The binder covers a surface of the archaeal DUF2007 domain-containing protein that runs from a largely nonpolar face of the C-terminal helix to a more polar strand and its neighbouring loop. All structures and binding outcomes described here are computed predictions, not laboratory measurements.

Target: MVYAIFEVKKEDSRKIDEVLKDDLVSRQSITTRDASSLDIDKDAVYVKIEGSEEGIRRAEELFKELSAKKLDEKEAEEINKRMEAQDESAALGLGSVFG

Starting binder: SSMEDFILFVMKKYAPEYYEIVRYYIEKFRNSKLARKMMEHFENKLIEILENEKDEEKIKEKIEELYFKFEFVMEIVEEYEEFKRNQ

Predicted complex (target, then binder):
Amino acid sequence: MVYAIFEVKKEDSRKIDEVLKDDLVSRQSITTRDASSLDIDKDAVYVKIEGSEEGIRRAEELFKELSAKKLDEKEAEEINKRMEAQDESAALGLGSVFG
Amino acid sequence: SSMEDFILFVMKKYAPEYYEIVRYYIEKFRNSKLARKMMEHFENKLIEILENEKDEEKIKEKIEELYFKFEFVMEIVEEYEEFKRNQ
Repeated sequence: MVYAIFEVKKEDSRKIDEVLKDDLVSRQSITTRDASSLDIDKDAVYVKIEGSEEGIRRAEELFKELSAKKLDEKEAEEINKRMEAQDESAALGLGSVFG
Repeated sequence: SSMEDFILFVMKKYAPEYYEIVRYYIEKFRNSKLARKMMEHFENKLIEILENEKDEEKIKEKIEELYFKFEFVMEIVEEYEEFKRNQ
């Protein structure tokens, strides 16, 4: 799997739903987080799209129409670490159901 | 993937009544890392059952018990993925 993270200005955040409704994008794993929820002091929303290369490419096309910034590798890794910490806790908890 | 193919093969052979439901979860959440980790747990337990049990009826019984744990977990994964999407 591959991923990309898009930084969307808060003034454009209501347009994010139009990207997420796309048939191909909607099939990917999507994480939407306000910057404040990630302890980042910016007036922005971060959207992570994870899945197929085709799904990522489609999301990039649509977010470009919103003038959203696709994070570079270093920026994306930093934001992704903050997003994935919650997933790791969930995986440990749910995995214990199997013993 | 080989994990997905193995899980579906085992379900079709020993618990066919649950095959379509397992396939639904695999296909819907293929791109979720959390879901894939739960599928890995499921696969590992399927392997353990097949390695440690020889009686086909006991294998079916143990796979059915394991399936209900998987279904429970995947319902929670579904809620969590929706939560992540709407934050």

Each step is compared with the reference, the best design up to that point, beginning with the starting binder.

## Step 1: R30Q+R85L

R30Q+R85L comes out far behind in the prediction. Binder Arg30, in a loop, only grazes target Met1, and glutamine makes no lasting contact. In helix 4, binder Arg85 hydrogen-bonds to the backbone of target Ser26 and Gln28, whereas leucine merely rests against target Thr32. The lost bonds are a plausible cause, though neither substitution is isolated.

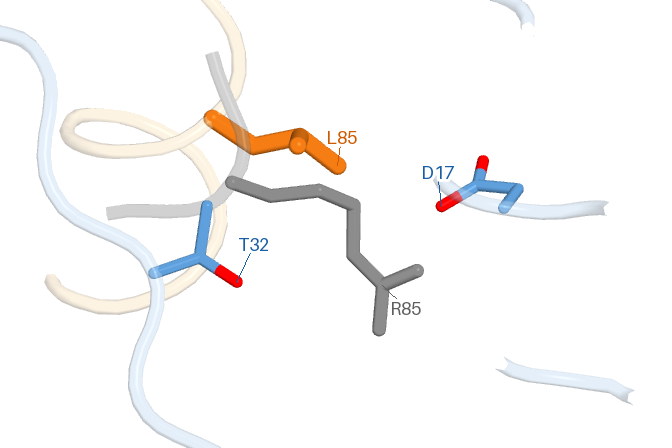
R85L near target Asp17 and Thr32, with the old binder overlaid on the new pose (old side chain gray, new orange, target blue). The close-ups each come from a single predicted structure, whose polar contacts are dashed; the description keeps to bonds found in a majority of the models.

## Step 2: F42W+R85T

The prediction puts F42W+R85T far behind. Tryptophan in binder helix 3 keeps the contact Phe42 makes with target Phe98. Threonine bonds to the backbone of target Thr32 but gives up arginine's bonds to Ser26 and Gln28. Its shorter reach may be responsible, as may tryptophan's bulk.

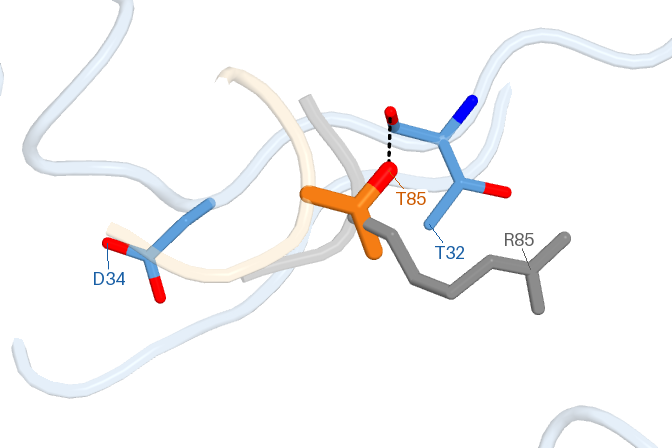
R85T near target Thr32 and Asp34, with the old binder overlaid.

## Step 3: H41M+F83L

H41M+F83L comes out behind in the prediction. Methionine in binder helix 3 touches target Gly95 and Phe98, as histidine does, and position 83 in helix 4 has no persistent target contact with either side chain. The contacts do not explain the decline.

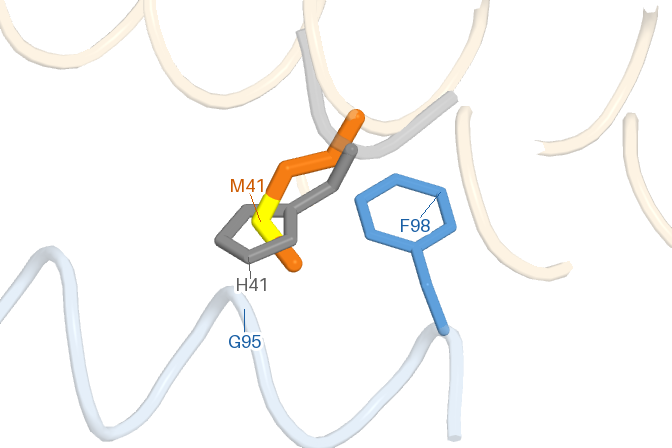
H41M beside target Gly95 and Phe98.

## Step 4: I76T+K84A

With I76T+K84A, both in binder helix 4, the design falls behind in the prediction. Threonine preserves isoleucine's contact with target Leu94. Alanine loses the Lys84 salt bridge to target Asp87, and its backbone pairs with target Asp34 instead of Thr32. So small a side chain may offer little in exchange.

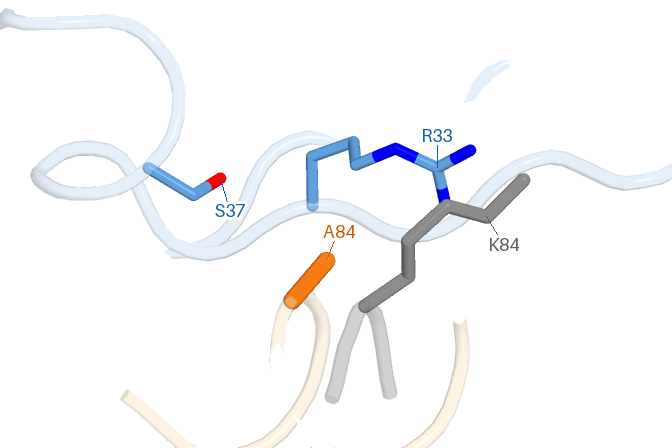
K84A near target Arg33 and Ser37, with the old binder overlaid.

## Step 5: H41D+K84L

H41D+K84L comes out ahead in the prediction and becomes the reference. Binder Asp41 still touches target Phe98 but leaves Gly95. Like alanine, binder Leu84 loses the salt bridge, meets target Arg33 and pairs with the Asp34 backbone, but it also lies against Ser37 and bonds to it through its own backbone. The binder's loop residue Asn31 now pairs backbones with target Ile30. Leucine may fill the shifted site better than alanine, although Asp41 could also contribute.

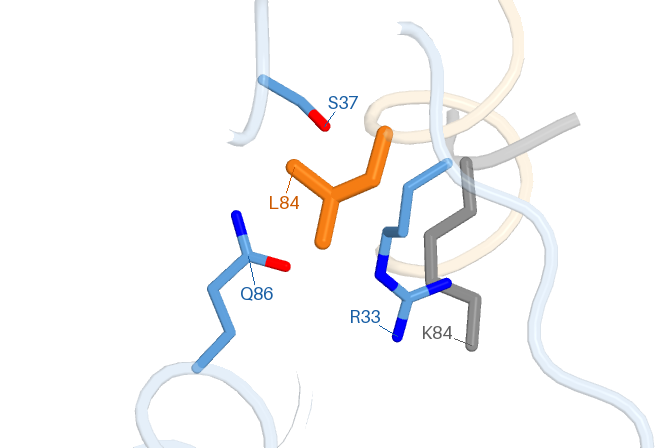
K84L near target Arg33, Ser37 and Gln86, with the old binder overlaid.

## Step 6: N31L

N31L alone leaves the design far behind in the prediction. The binder loop loses its backbone pairing with target Ile30; leucine instead lies along target Ser26, Arg27 and Gln28, with a backbone bond to Ser29. Asparagine probably supports a loop shape better suited to this polar edge.

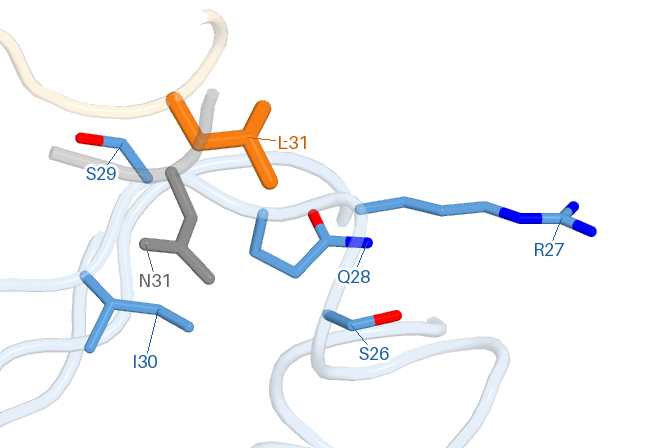
N31L alongside target Ser26 through Ile30.

## Step 7: I63V+F83L

I63V+F83L moves ahead in the prediction, and both substitutions are carried forward. Neither helix 4 position contacts the target consistently, before or after, so any benefit is presumably indirect. F83L is evidently tolerated here, unlike the pairing it belongs to in step 3, but its own effect is unresolved.

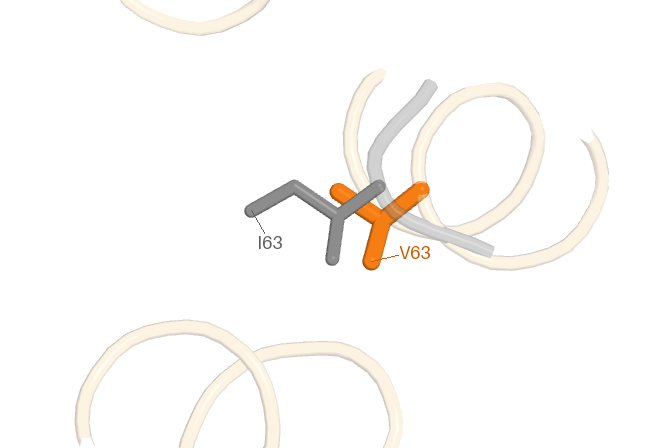
I63V, with no target residue close enough to be drawn.

## Step 8: R85H

The prediction places R85H far behind. In the current reference, binder Arg85 forms a salt bridge with target Asp17 and bonds to the Ser13 backbone. Histidine retains only the contact with target Thr32. Shorter and mostly uncharged, it appears unable to replace arginine's guanidinium group.

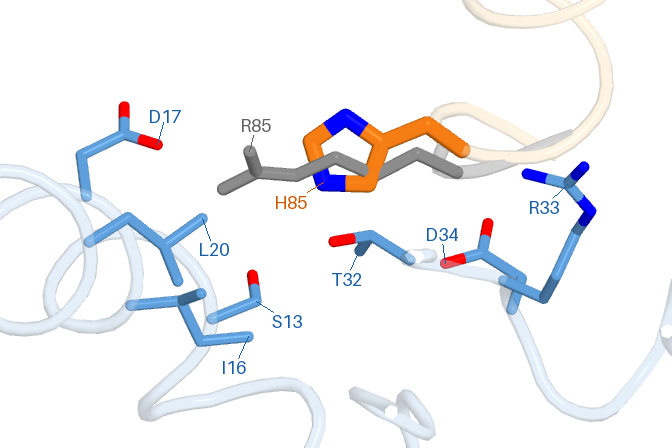
R85H near target Ser13, Asp17 and Thr32.

## Step 9: I76T

On its own, I76T comes out ahead in the prediction and joins the reference. Both side chains touch target Leu94, so the contacts leave the gain unexplained. The result points toward K84A as the liability in step 4, although the background has since changed.

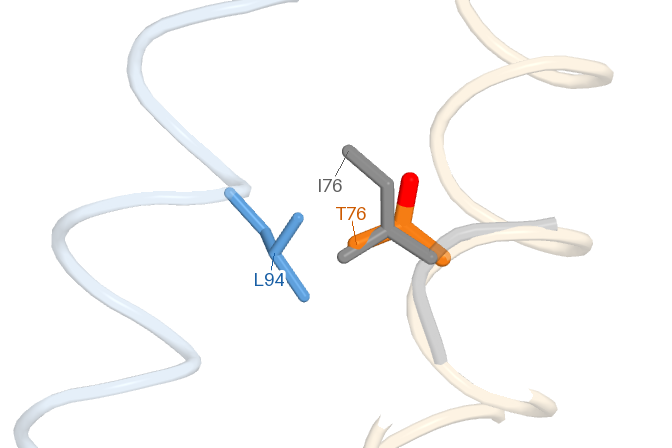
I76T beside target Leu94.

## Step 10: Y80P

Y80P falls far behind in the prediction, and the binder can no longer be placed reliably. Binder Tyr80 hydrogen-bonds to target Asp87 and the Gln86 backbone while resting on Ala90. Proline lacks both the aromatic ring and the hydroxyl, and probably distorts helix 4 as well.

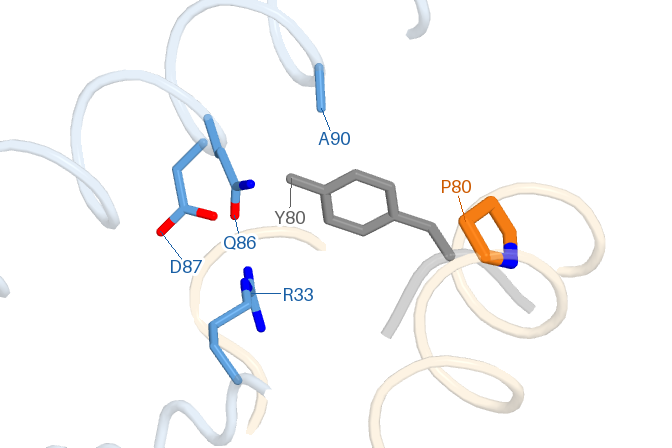
Y80P with target Arg33, Gln86, Asp87 and Ala90.

## Step 11: L34M+L66I

L34M+L66I ends up behind in the prediction. In binder helix 3, Leu34 covers target Ala90 and Ala91, while methionine trades Ala91 for the charged Asp87, possibly a poorer match. Isoleucine in helix 4 keeps Leu66's contact with target Phe98, but its β-branched shape could also carry a cost.

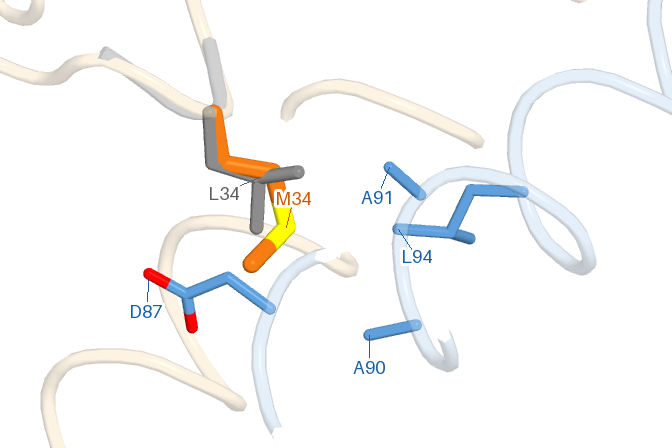
L34M near target Asp87, Ala90, Ala91 and Leu94.

## Step 12: L34R+Y80F

For L34R+Y80F, the prediction is far behind the reference, with no dependable binding arrangement. Arginine introduces charge where binder Leu34 meets target Ala90 and Ala91, and phenylalanine removes the hydroxyl that lets binder Tyr80 bond to target Gln86 and Asp87. Either could be damaging.

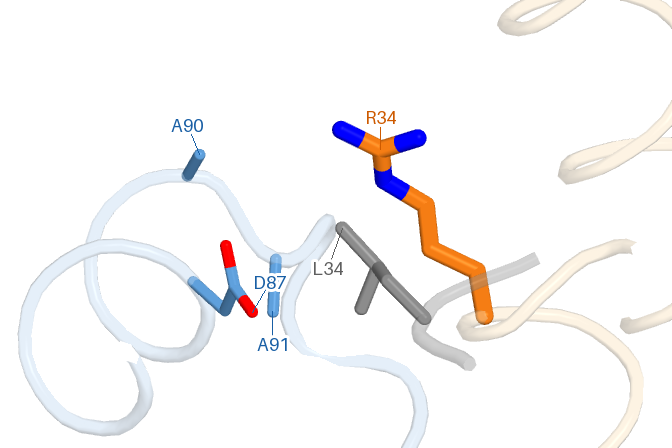
L34R with target Asp87, Ala90 and Ala91.

## Step 13: M38Y+D41K

M38Y+D41K comes out far behind in the prediction, leaving the binder's position uncertain. In helix 3, the flexible Met38 fits against target Ala91 and Leu94, where a rigid tyrosine may be too large. Lysine simultaneously reverses the charge beside target Phe98, so the cause remains open.

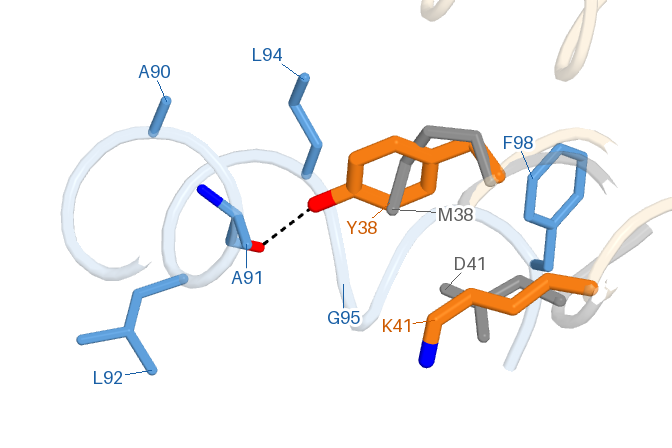
M38Y+D41K with target Ala91, Leu94, Gly95 and Phe98.

## Step 14: K69F+R85I

The design carrying K69F+R85I is far behind in the prediction. Phenylalanine in binder helix 4 touches target Val97 and Phe98, just as Lys69 does. Isoleucine keeps target Thr32 but loses Ser13 and Asp17, and binder Tyr80 stops bonding to target Asp87. Given step 8, removing arginine is the likelier cause.

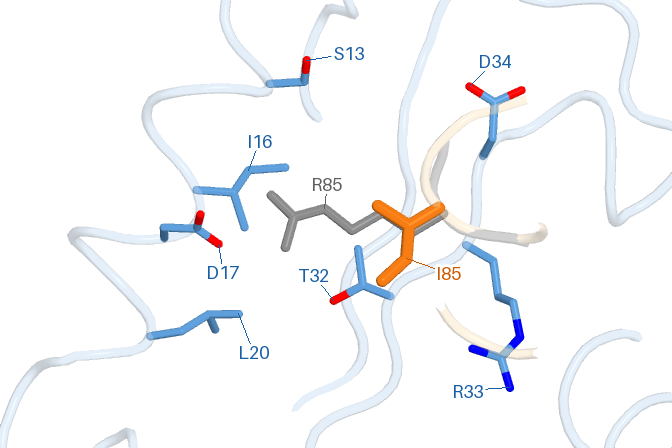
R85I near target Ser13, Asp17 and Thr32.

## Step 15: F72L

F72L comes out about level in the prediction and is not retained. Phe72 in binder helix 4 leans on target Val97, which leucine scarcely reaches. That contact seems to matter little.

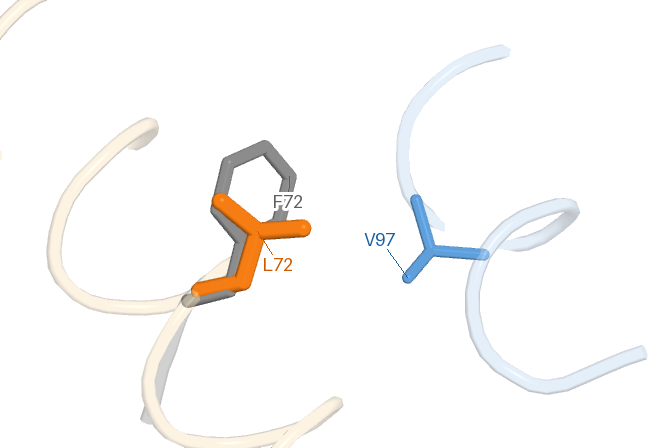
F72L beside target Val97.

## Step 16: N31F+M38L

N31F+M38L lands behind in the prediction. Binder Leu38 preserves methionine's contacts with target Ala91 and Leu94. Phenylalanine moves to target Arg27 and Ser29, losing Asn31's bond to the Ser26 backbone and its pairing with Ile30. The resemblance to step 6 suggests that the loop substitution is responsible.

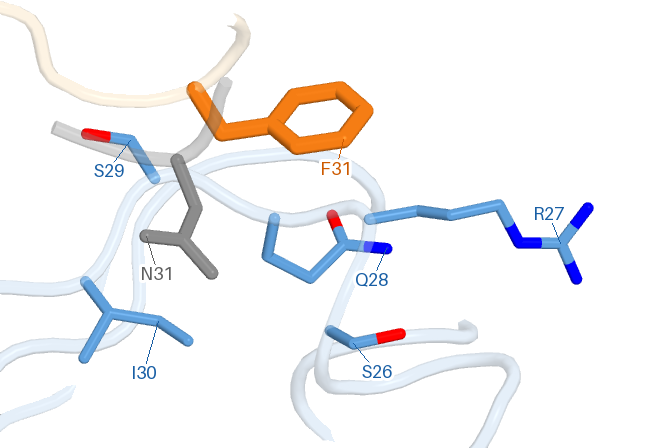
N31F alongside target Ser26 through Ile30.

## Step 17: D41Q+R85F

D41Q+R85F comes out far behind in the prediction. Binder Gln41 maintains the contact with target Phe98. Phe85 touches target Thr32 and Val45 but forfeits the bonds to Ser13 and Asp17, and binder Tyr80 again loses target Asp87. Nonpolar contact seems a poor replacement for arginine's polar bonds.

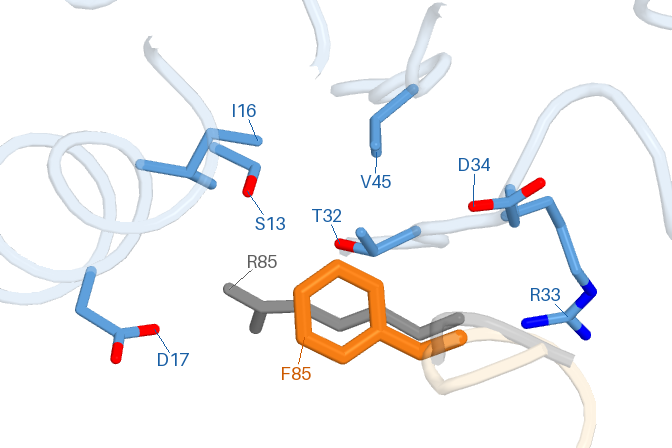
R85F near target Ser13, Asp17, Thr32 and Val45.

## Final design

The best design is the reference from step 9, carrying H41D+I63V+I76T+F83L+K84L. It comes out far ahead of the starting binder in the prediction, and its interface is modelled with confidence.

Final binder: SSMEDFILFVMKKYAPEYYEIVRYYIEKFRNSKLARKMMEDFENKLIEILENEKDEEKIKEKVEELYFKFEFVMETVEEYEELLRNQ

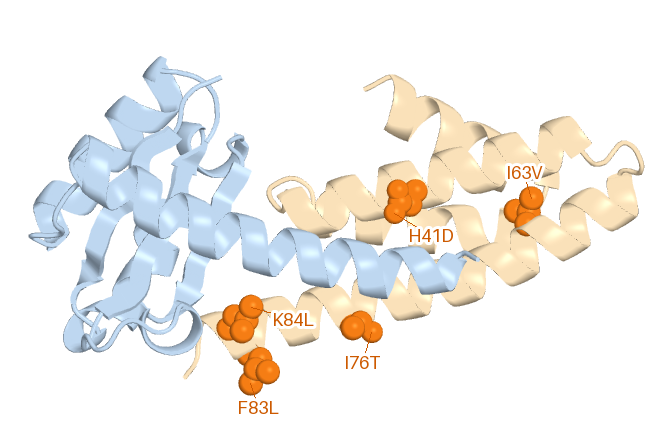
The final complex, with the target pale blue, the binder pale orange and the substituted side chains as orange spheres.

## What the predictions favor

On the polar side, the predictions favor arginine at binder position 85, reaching target Asp17 and Ser13; every design without it falls far behind. They also favor asparagine at 31, paired with target Ile30, and tyrosine at 80, bonded to target Gln86 and Asp87. Leucine at 84, against target Arg33 and Ser37, belongs to a favored pair with Asp41.

On the target's C-terminal helix, the favored design places Leu34 and Met38 over target Ala90, Ala91 and Leu94. Binder Phe42, Leu66, Phe70 and Val73 gather around target Phe98, though their individual importance is not established. Threonine is preferred to isoleucine at 76, and position 72 tolerates leucine.

The predictions argue against replacing Arg85, placing large hydrophobic residues at 31 or putting proline at 80. Charge at 34, an aromatic ring at 38 and loss of the Tyr80 hydroxyl also look unfavorable, although each is seen only alongside another substitution.